# Shaping a nanobody against Paenibacillus pyruvate kinase

A tryptophan sits in a loop just past a helix, near the end of the target chain. It marks one edge of a site that also includes that helix and neighboring strands bearing valines and glutamates. The target is pyruvate kinase from Paenibacillus, possibly a single domain of it, and the binder is a nanobody. All structures and binding changes here are computed predictions, not measurements.

Target sequence: MELAVLEGFEGSYAIIEIDGQTRDIERRLVEPKAKEGDVLKWDGAKWMVDPEATSERSDRMKKLMDELWED

Starting nanobody: QVQLQESGGGLVQAGGSLRLSCTASGRTYGIIATGWFRQAPGKEREFVATVGKSGSSTDYADSVKGRFTISRDNAKNTVYLQMNSLKPEDTAVYYCAALALRNLLLLEYKDYWGQGTQVTVSS

The two are predicted to dock like this:
């Protein structure tokens, strides 16, 4: 199952990343509550926030941020 | 993929102030942290300050705490370093650096560096 990361919105478009590549899709195809950094999963009709994948990514991001620039 | 341009360096008397700017262009969404480093003649590059993407996560080298403030303007893709109470020991080339994700899902990242801006503090 394909996962995307929501980059943001530009007007009527959502900017998502799939497999490291950015795509523009119609904003109406993304769950209204989705926000930047959410991991999305296609449900057959819309890109829906995947709460477990989003939380896992957020935890990994926090660990990365705690290690940045430290010697 | 990410280009960084520093500005705001120059000559200032001890006790004075300068504000450095670092403006990012290119694929800037992936930037997760931006920082300032400096290198004085004959010394190794040293960490000065960093700010995370949200602007709430900041850290400073002990030598600049209380005198320097890092901040972020996301609308302008610009990070600032406000340098107050400058000392001759702050004389250095100041480099902006950013960590930017190349893959948003896997959190693969790369560091990007500006070309540097000279700060000279005269006694």
């Amino acid at each position: 199952m394909e996962l995307a990361v929501l980059e943001g919105f530009e007007g009527s478009y959502a900017i998502i990343e799939i497999d490291g590549q950015t795509r523009d899709i119609e904003r109406r195809l993304v769950e209204p509550k989705a926000k930047e950094g959410d991991v999305l999963k296609w449900d057959g009709a819309k890109w829906m926030v995947d709460p477990e994948a989003t939380s896992e990514r957020s935890d990994r991001m926090k660990k990365l941020m705690d290690e940045l620039w430290e010697d | 993929q990410v280009q960084l341009q520093e500005s705001g360096g120059g000559l200032v008397q001890a006790g004075g102030s300068l504000r450095l700017s670092c403006t990012a262009s290119g694929r800037t969404y992936g930037i997760i942290a931006t920082g300032w480093f400096r290198q004085a003649p004959g010394k190794e590059r040293e960490f000065v300050a960093t700010v995370g993407k949200s602007g709430s996560s900041t850290d400073y080298a002990d030598s600049v705490k209380g005198r320097f403030t890092i901040s972020r303007d996301n609308a302008k893709n610009t990070v600032y370093l406000q340098m107050n109470s400058l000392k001759p020991e702050d004389t250095a080339v100041y480099y902006c650096a950013a960590l930017a994700l190349r893959n948003l899902l896997l959190l693969e990242y790369k560091d990007y560096w500006g070309q540097g801006t000279q700060v000279t503090v005269s006694s």

Numbering runs sequentially along each chain, without an antibody numbering scheme. At the start, the binder's CDR3 loop lays Leu104 and Leu105 against the target's strands, and Leu107 and Tyr109 against its helix. Changes always refer to the binder, and each candidate is built on and compared with the best design so far.

## Candidate 1

What does Y29L+L104I+L105V do to predicted binding?

It becomes far weaker, and the changes are dropped. Tyr29 in CDR1 had rested against the target's Glu7 and Glu36, Leu104 against Val5, Glu7 and Glu17, and Leu105 against Leu3, Val5 and Val39. The candidate has no reliable pose, so its contacts are unknown. Isoleucine and valine branch close to the backbone and may fit poorly here, but no change is isolated.

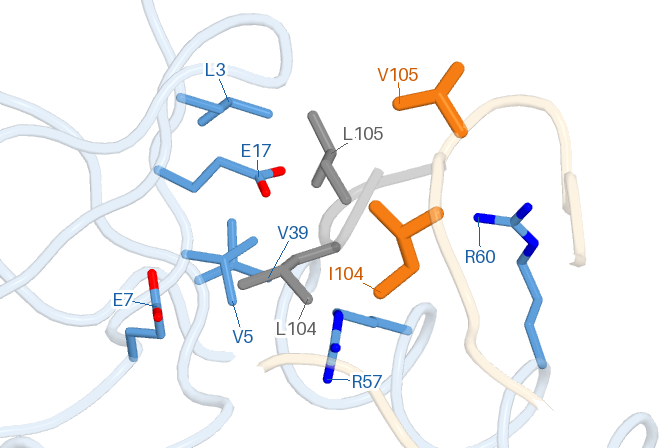
L104I+L105V laid onto the earlier design's pose near the target's Leu3, Val5, Glu17 and Val39, with old side chains gray, new ones orange and target residues blue. Each close-up shows one of several predicted models, with close polar atoms joined by dashes; only those that persist from model to model count as bonds in the text.

## Candidate 2

If we make G30R+V51I+S57R, do we lose predicted affinity?

No, we gain it, and this becomes the best design so far. None of the original residues held a steady contact. Now Arg30 in CDR1 forms salt bridges with the target's Glu7 and Glu17. In CDR2, the binder's Arg57 pairs with the target's Asp66 and hydrogen-bonds to the Met65 backbone, while Ile51 grazes Trp69. Matching acidic surfaces with positive charge plausibly helps, though the three changes share the credit.

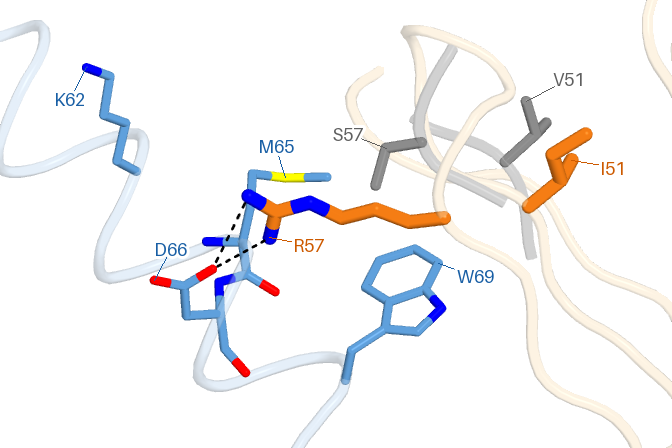
S57R+V51I with the target's Lys62, Met65, Asp66 and Trp69.

## Candidate 3

G52D+L99K+Y109V: keep or toss?

Keep all three; predicted binding improves. In CDR3, Leu99 had only leaned on the target's Leu68. Lys99 lies against both Leu68 and Trp69 and hydrogen-bonds to the Leu68 backbone, a job suited to a long carbon chain with a polar tip. Val109 retains tyrosine's contact with the target's Leu64, and Asp52 in CDR2 only brushes Met65. The binder's Phe37 and Thr50 also gain contacts with Trp69, so a better fit there may explain the joint gain.

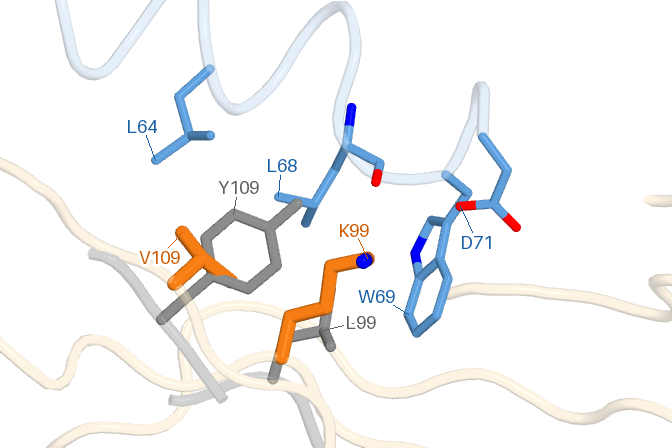
L99K+Y109V with the target's Leu64, Leu68, Trp69 and Asp71.

## Candidate 4

What's the predicted binding verdict on A33Q?

Unfavorable: weaker binding, so Ala33 stays in CDR1. Glutamine keeps alanine's contacts with the target's Leu68 and Trp69 and adds a hydrogen bond to the Trp69 backbone. However, the binder's Thr50 loses its own hydrogen bond to Trp69, and its Asp59 ends up near the target's like-charged Glu70. The larger side chain seems to disturb the surrounding fit.

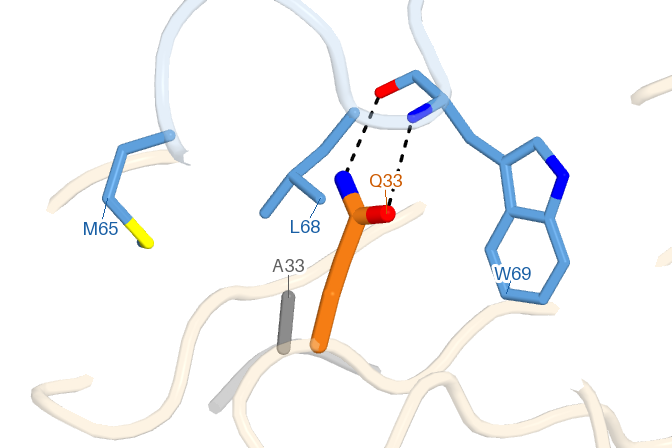
A33Q with the target's Met65, Leu68 and Trp69.

## Candidate 5

Is the target predicted to be bound less tightly after R30S+R57K+L106F?

Yes, less tightly, and the set is discarded. Ser30 gives up arginine's salt bridges to the target's Glu7 and Glu17. Lys57 preserves the pairing with the target's Asp66, and Phe106 in CDR3 skims Arg60 as leucine did. Losing Arg30 is the likeliest cost, even though the binder's Arg27 picks up Glu17.

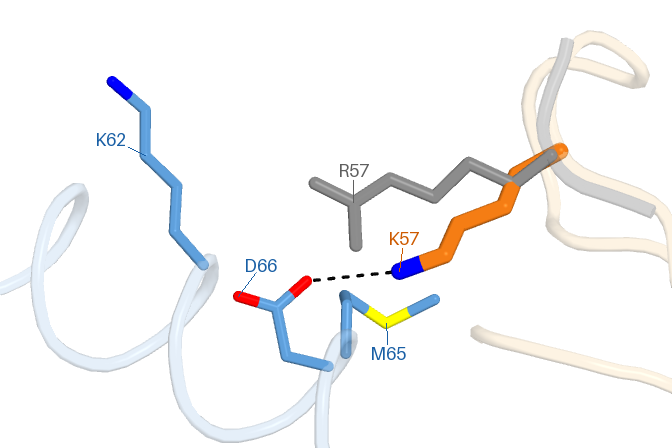
The binder's R57K with the target's Lys62, Met65 and Asp66.

## Candidate 6

How does A98K+L101S+L105E affect predicted binding?

It becomes far weaker, and none of these CDR3 changes is kept. Ala98 had lightly touched the target's Trp69, Leu101 had skirted the helix, and Leu105 had covered Val5 and Val39. No dependable pose emerges. Placing glutamate against those valines would probably bury a charge without a partner, though the other changes may also hurt.

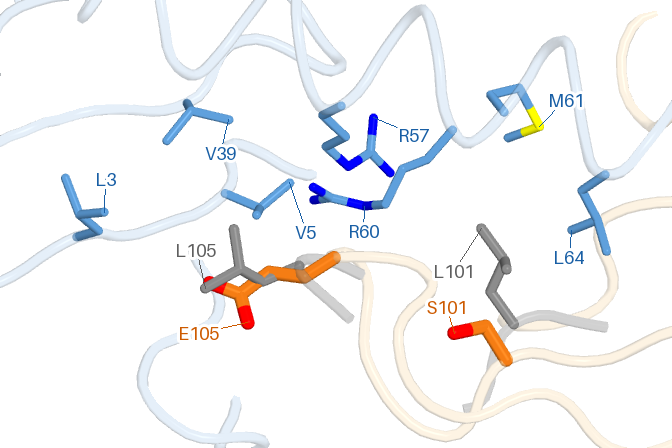
L105E+L101S with the target's Leu3, Val5, Val39, Arg60, Met61 and Leu64.

## Candidate 7

Does L104F cost us predicted affinity?

Yes, affinity falls, and Leu104 stays. Phenylalanine meets the same target residues, Val5, Glu7 and Glu17, and keeps the backbone hydrogen bonds to Glu17 and the target's Arg57. The losses lie in CDR1, where Arg30 parts from Glu7 and Glu17 and Arg27 from the target's Thr22. The ring may crowd the glutamates that both loops share.

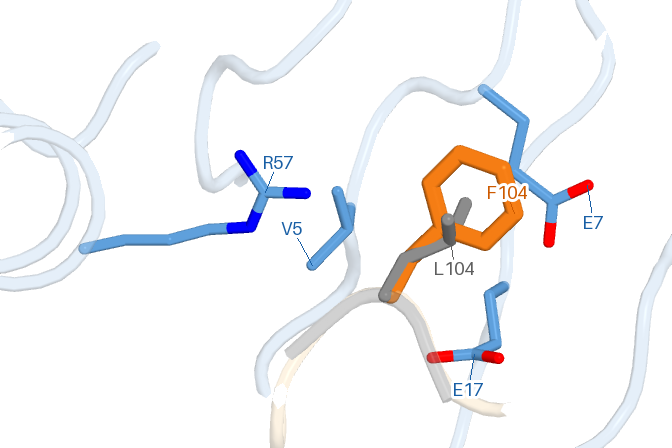
L104F with the target's Val5, Glu7, Glu17 and Arg57.

## Candidate 8

R27K: keep or toss?

Either would do, as predicted binding is about the same; Arg27 remains. This CDR1 arginine had a salt bridge to the target's Glu7 and a hydrogen bond to Thr22, whereas lysine makes no lasting contact. Those interactions apparently add little, perhaps because Arg30 already pairs with Glu7.

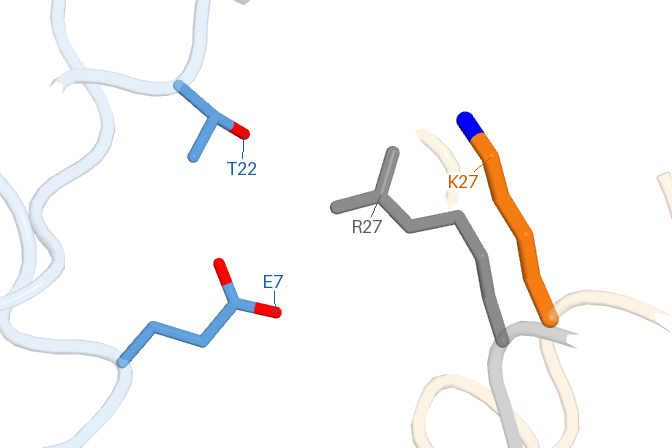
R27K with the target's Glu7 and Thr22.

## Candidate 9

What's the verdict on R57S+K99R+L106R?

Indifferent: no real change in predicted binding, so the set is not adopted. Ser57 abandons the salt bridge to the target's Asp66. Arg99 still lies along the target's Leu68 and Trp69 but lacks lysine's hydrogen bond, while Arg106 gains a backbone hydrogen bond to the target's Arg60. Either these effects cancel or each is small.

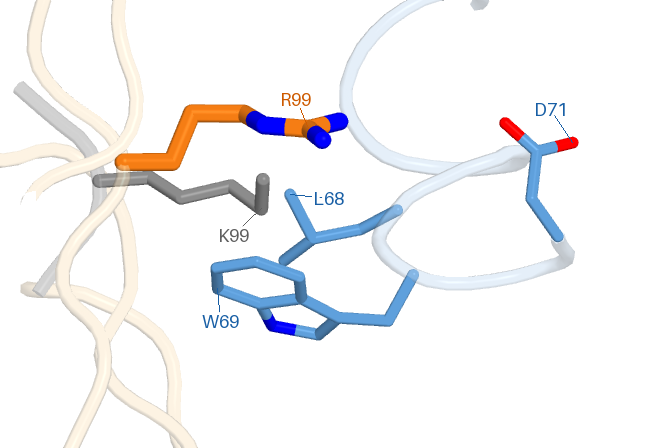
K99R with the target's Leu68, Trp69 and Asp71.

## Candidate 10

Is the target expected to be held less tightly after K53R+L104Y+L105N?

Yes, far less tightly, and the changes are set aside. Lys53 in CDR2 had paired with the target's Glu36, which arginine could in principle also do. Both CDR3 leucines had rested on the target's Val5, and their replacements are a bulky ring and a polar amide. These are the likelier culprits, but without a trustworthy pose the contacts cannot settle it.

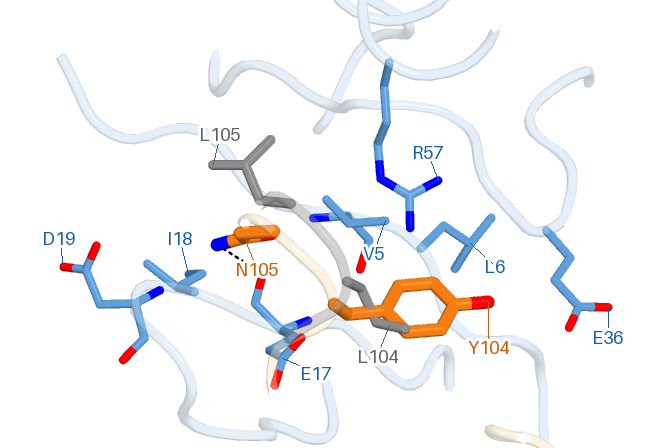
L104Y+L105N with the target's Val5, Glu17, Glu36 and Arg57.

## Candidate 11

What consequence does L107I have for predicted binding?

It becomes stronger, making this the best design so far. Like leucine, isoleucine nestles against Arg57, Arg60 and Met61 on the target's helix, where the arginine stems offer nonpolar surface. The binder's Leu101 now settles against Met61 too. Branching nearer the backbone may seat CDR3 more snugly on the helix.

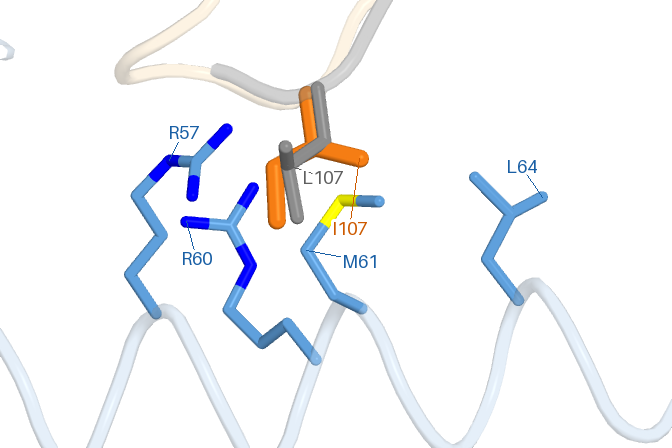
L107I with the target's Arg57, Arg60, Met61 and Leu64.

## Candidate 12

If we make Y29R+K99S+L104I, is affinity predicted to drop?

Yes, it falls, and the set is dropped. Where tyrosine only grazed the target's Glu7, Arg29 adds a salt bridge to Glu10 and a hydrogen bond to the Phe9 backbone. Ile104 keeps leucine's contacts. Short Ser99, however, hardly reaches the target's Leu68 and loses Trp69, as does the binder's Phe37. A looser hold on that loop may outweigh the new bonds.

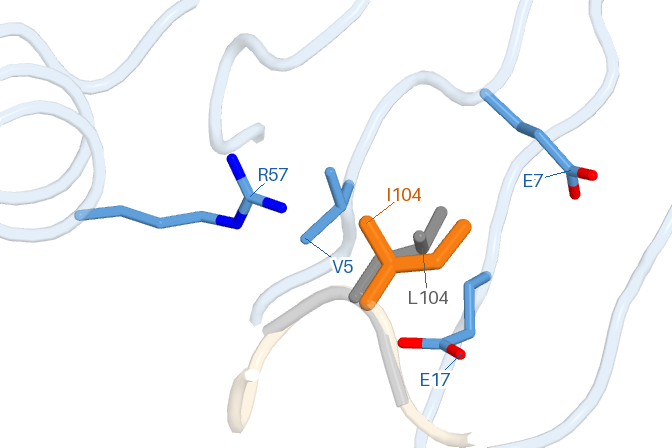
L104I with the target's Val5, Glu7, Glu17 and Arg57.

## Candidate 13

R102I+I107V+V109A: keep or toss?

Keep; predicted binding improves, and all three CDR3 changes carry forward. Val107 retains isoleucine's helix contacts and adds the target's Leu64, which Ala109 still touches. Ile102 only brushes the target's Glu17, as arginine did. The binder's Leu105 regains contact with Leu3, while its Arg57 loses Asp66. Smaller side chains may let the loop sit closer, though no single change can be credited.

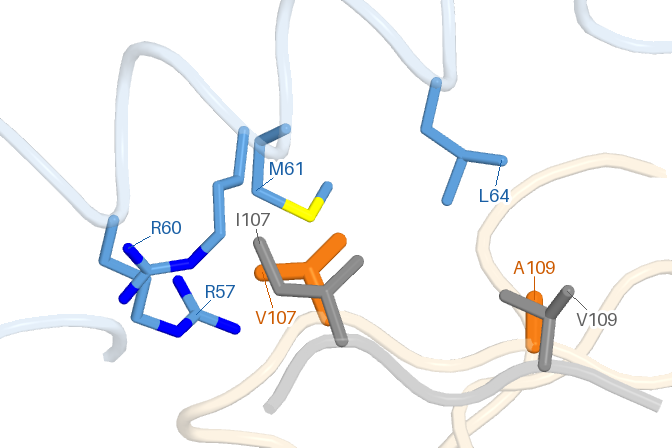
I107V+V109A with the target's Arg57, Arg60, Met61 and Leu64.

## Candidate 14

What's the predicted binding verdict on L104S+L105P+V107T?

Strongly unfavorable: far weaker binding, so nothing is kept. Ser104 hydrogen-bonds to the target's Glu7 and Arg57 but leaves Val5. Pro105 touches Val5 and Glu17 yet loses Leu3 and Val39, and Thr107 loses Leu64. The new hydrogen bonds apparently cannot repay so much lost nonpolar contact.

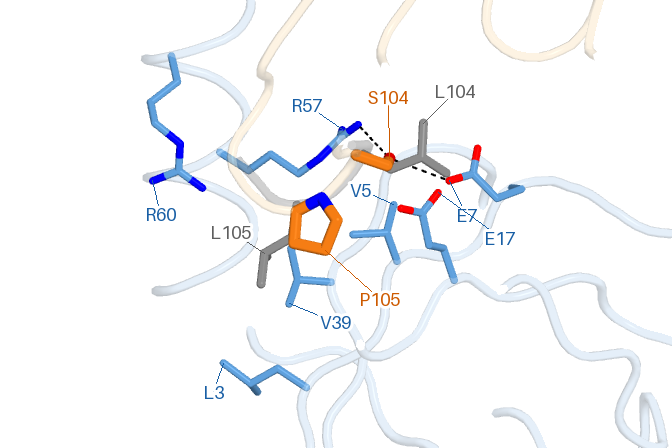
L104S+L105P with the target's Leu3, Val5, Glu7, Val39 and Arg57.

## Candidate 15

Will L105V loosen the predicted hold on the target?

Yes, greatly, so Leu105 stays. Valine keeps the target's Val5 and the backbone hydrogen bond to Arg60, but no longer reaches Leu3 or Val39. Just one carbon smaller, it seems too short to fill this hydrophobic patch. This change alone could account for much of candidate 1's loss.

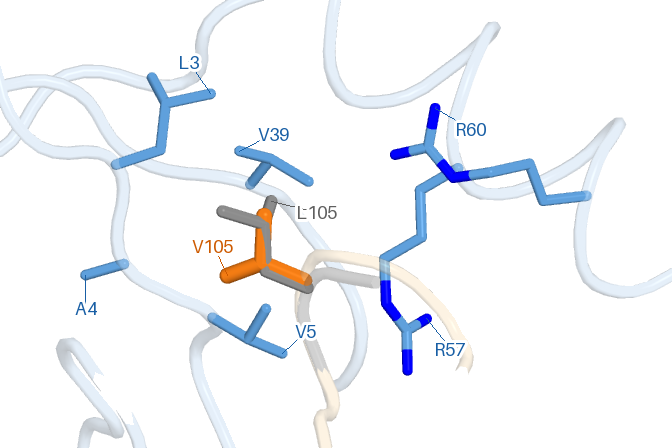
L105V with the target's Leu3, Val5, Val39 and Arg60.

## Candidate 16

What does Y29S+A109P+D111T mean for predicted binding?

It is about unchanged, and the best design so far stands. Ser29 replaces tyrosine's packing against the target's Glu7 with a hydrogen bond, and Pro109 still meets Leu64. Thr111 in CDR3 removes a negative charge near the target's Asp71, which now pairs with the binder's Lys99. Those gains may be offset as the binder's Leu101 slips from Met61 and its Leu105 from Leu3.

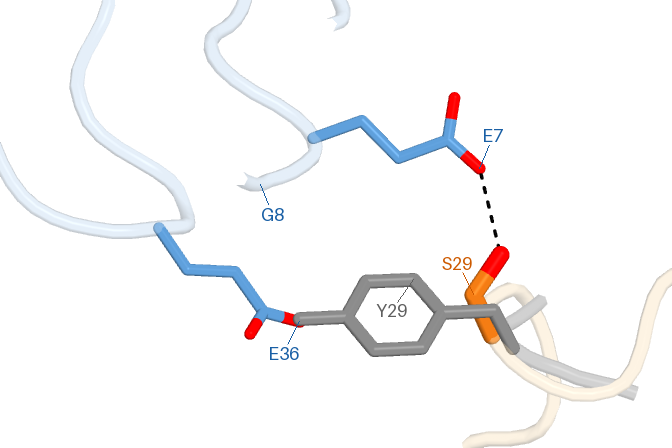
Y29S with the target's Glu7, Gly8 and Glu36.

## Candidate 17

If we make I32W+L104H+L105V, do we lose predicted affinity?

Yes, it falls sharply, and the changes are discarded. Ile32 in CDR1 had sat against the target's Leu64 and Met65, where tryptophan may be too large. The candidate finds no credible pose. Because L105V is so costly by itself, the result says little about Trp32 or His104.

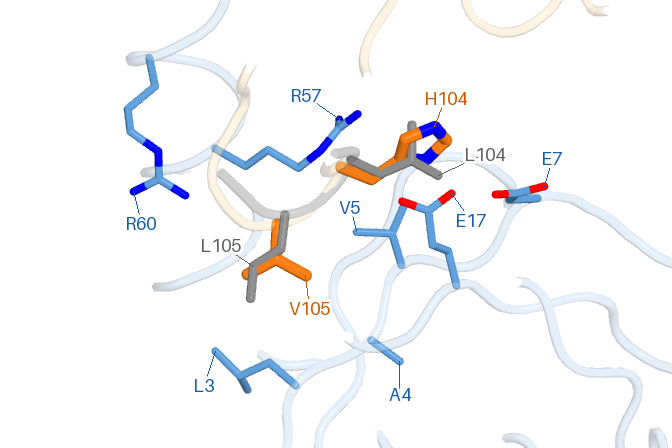
L105V+L104H with the target's Leu3, Val5, Glu7, Glu17 and Arg60.

## What this target wants from a binder

The best design overall is candidate 13, predicted to bind far better than the start. It carries G30R+V51I+G52D+S57R+L99K+R102I+L107V+Y109A.

Final sequence: QVQLQESGGGLVQAGGSLRLSCTASGRTYRIIATGWFRQAPGKEREFVATIDKSGSRTDYADSVKGRFTISRDNAKNTVYLQMNSLKPEDTAVYYCAAKALINLLLVEAKDYWGQGTQVTVSS

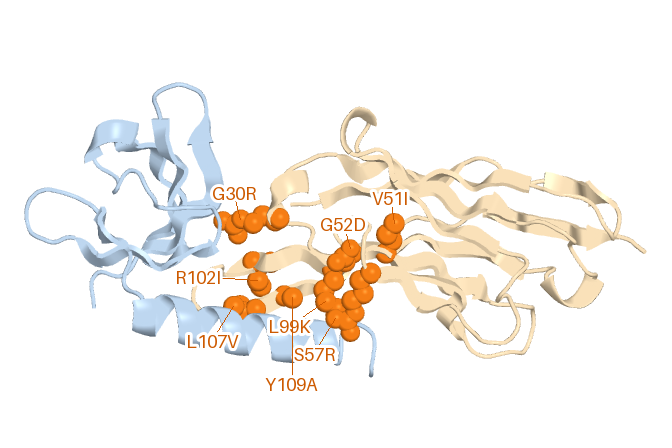
The final complex, with the target pale blue, the binder pale orange and side chains that differ from the start as orange spheres.

Above all, the predictions favor leucine at binder position 105, covering the target's Leu3, Val5 and Val39. Every candidate that replaces it fares far worse. They also favor leucine at 104, beside the target's Val5, Glu7 and Glu17, although only phenylalanine is compared with it in isolation.

Against the target's helix, they favor compact nonpolar side chains: valine or isoleucine at binder position 107 and a small residue at 109, supported by Ile32 and Leu101. Around the target's Leu68 and Trp69, they favor a long side chain such as lysine at 99 and a small one at 33, with the binder's Phe37 and Thr50 meeting the tryptophan.

Among the charged contacts, the binder's Arg30 appears useful opposite Glu7 and Glu17, though it is never changed alone. The salt bridges from its Arg27 and Arg57 look dispensable.

The predictions argue against shortening Leu105 or making it polar, placing a ring at 104, enlarging Ala33, and trading nonpolar contact for extra hydrogen bonds.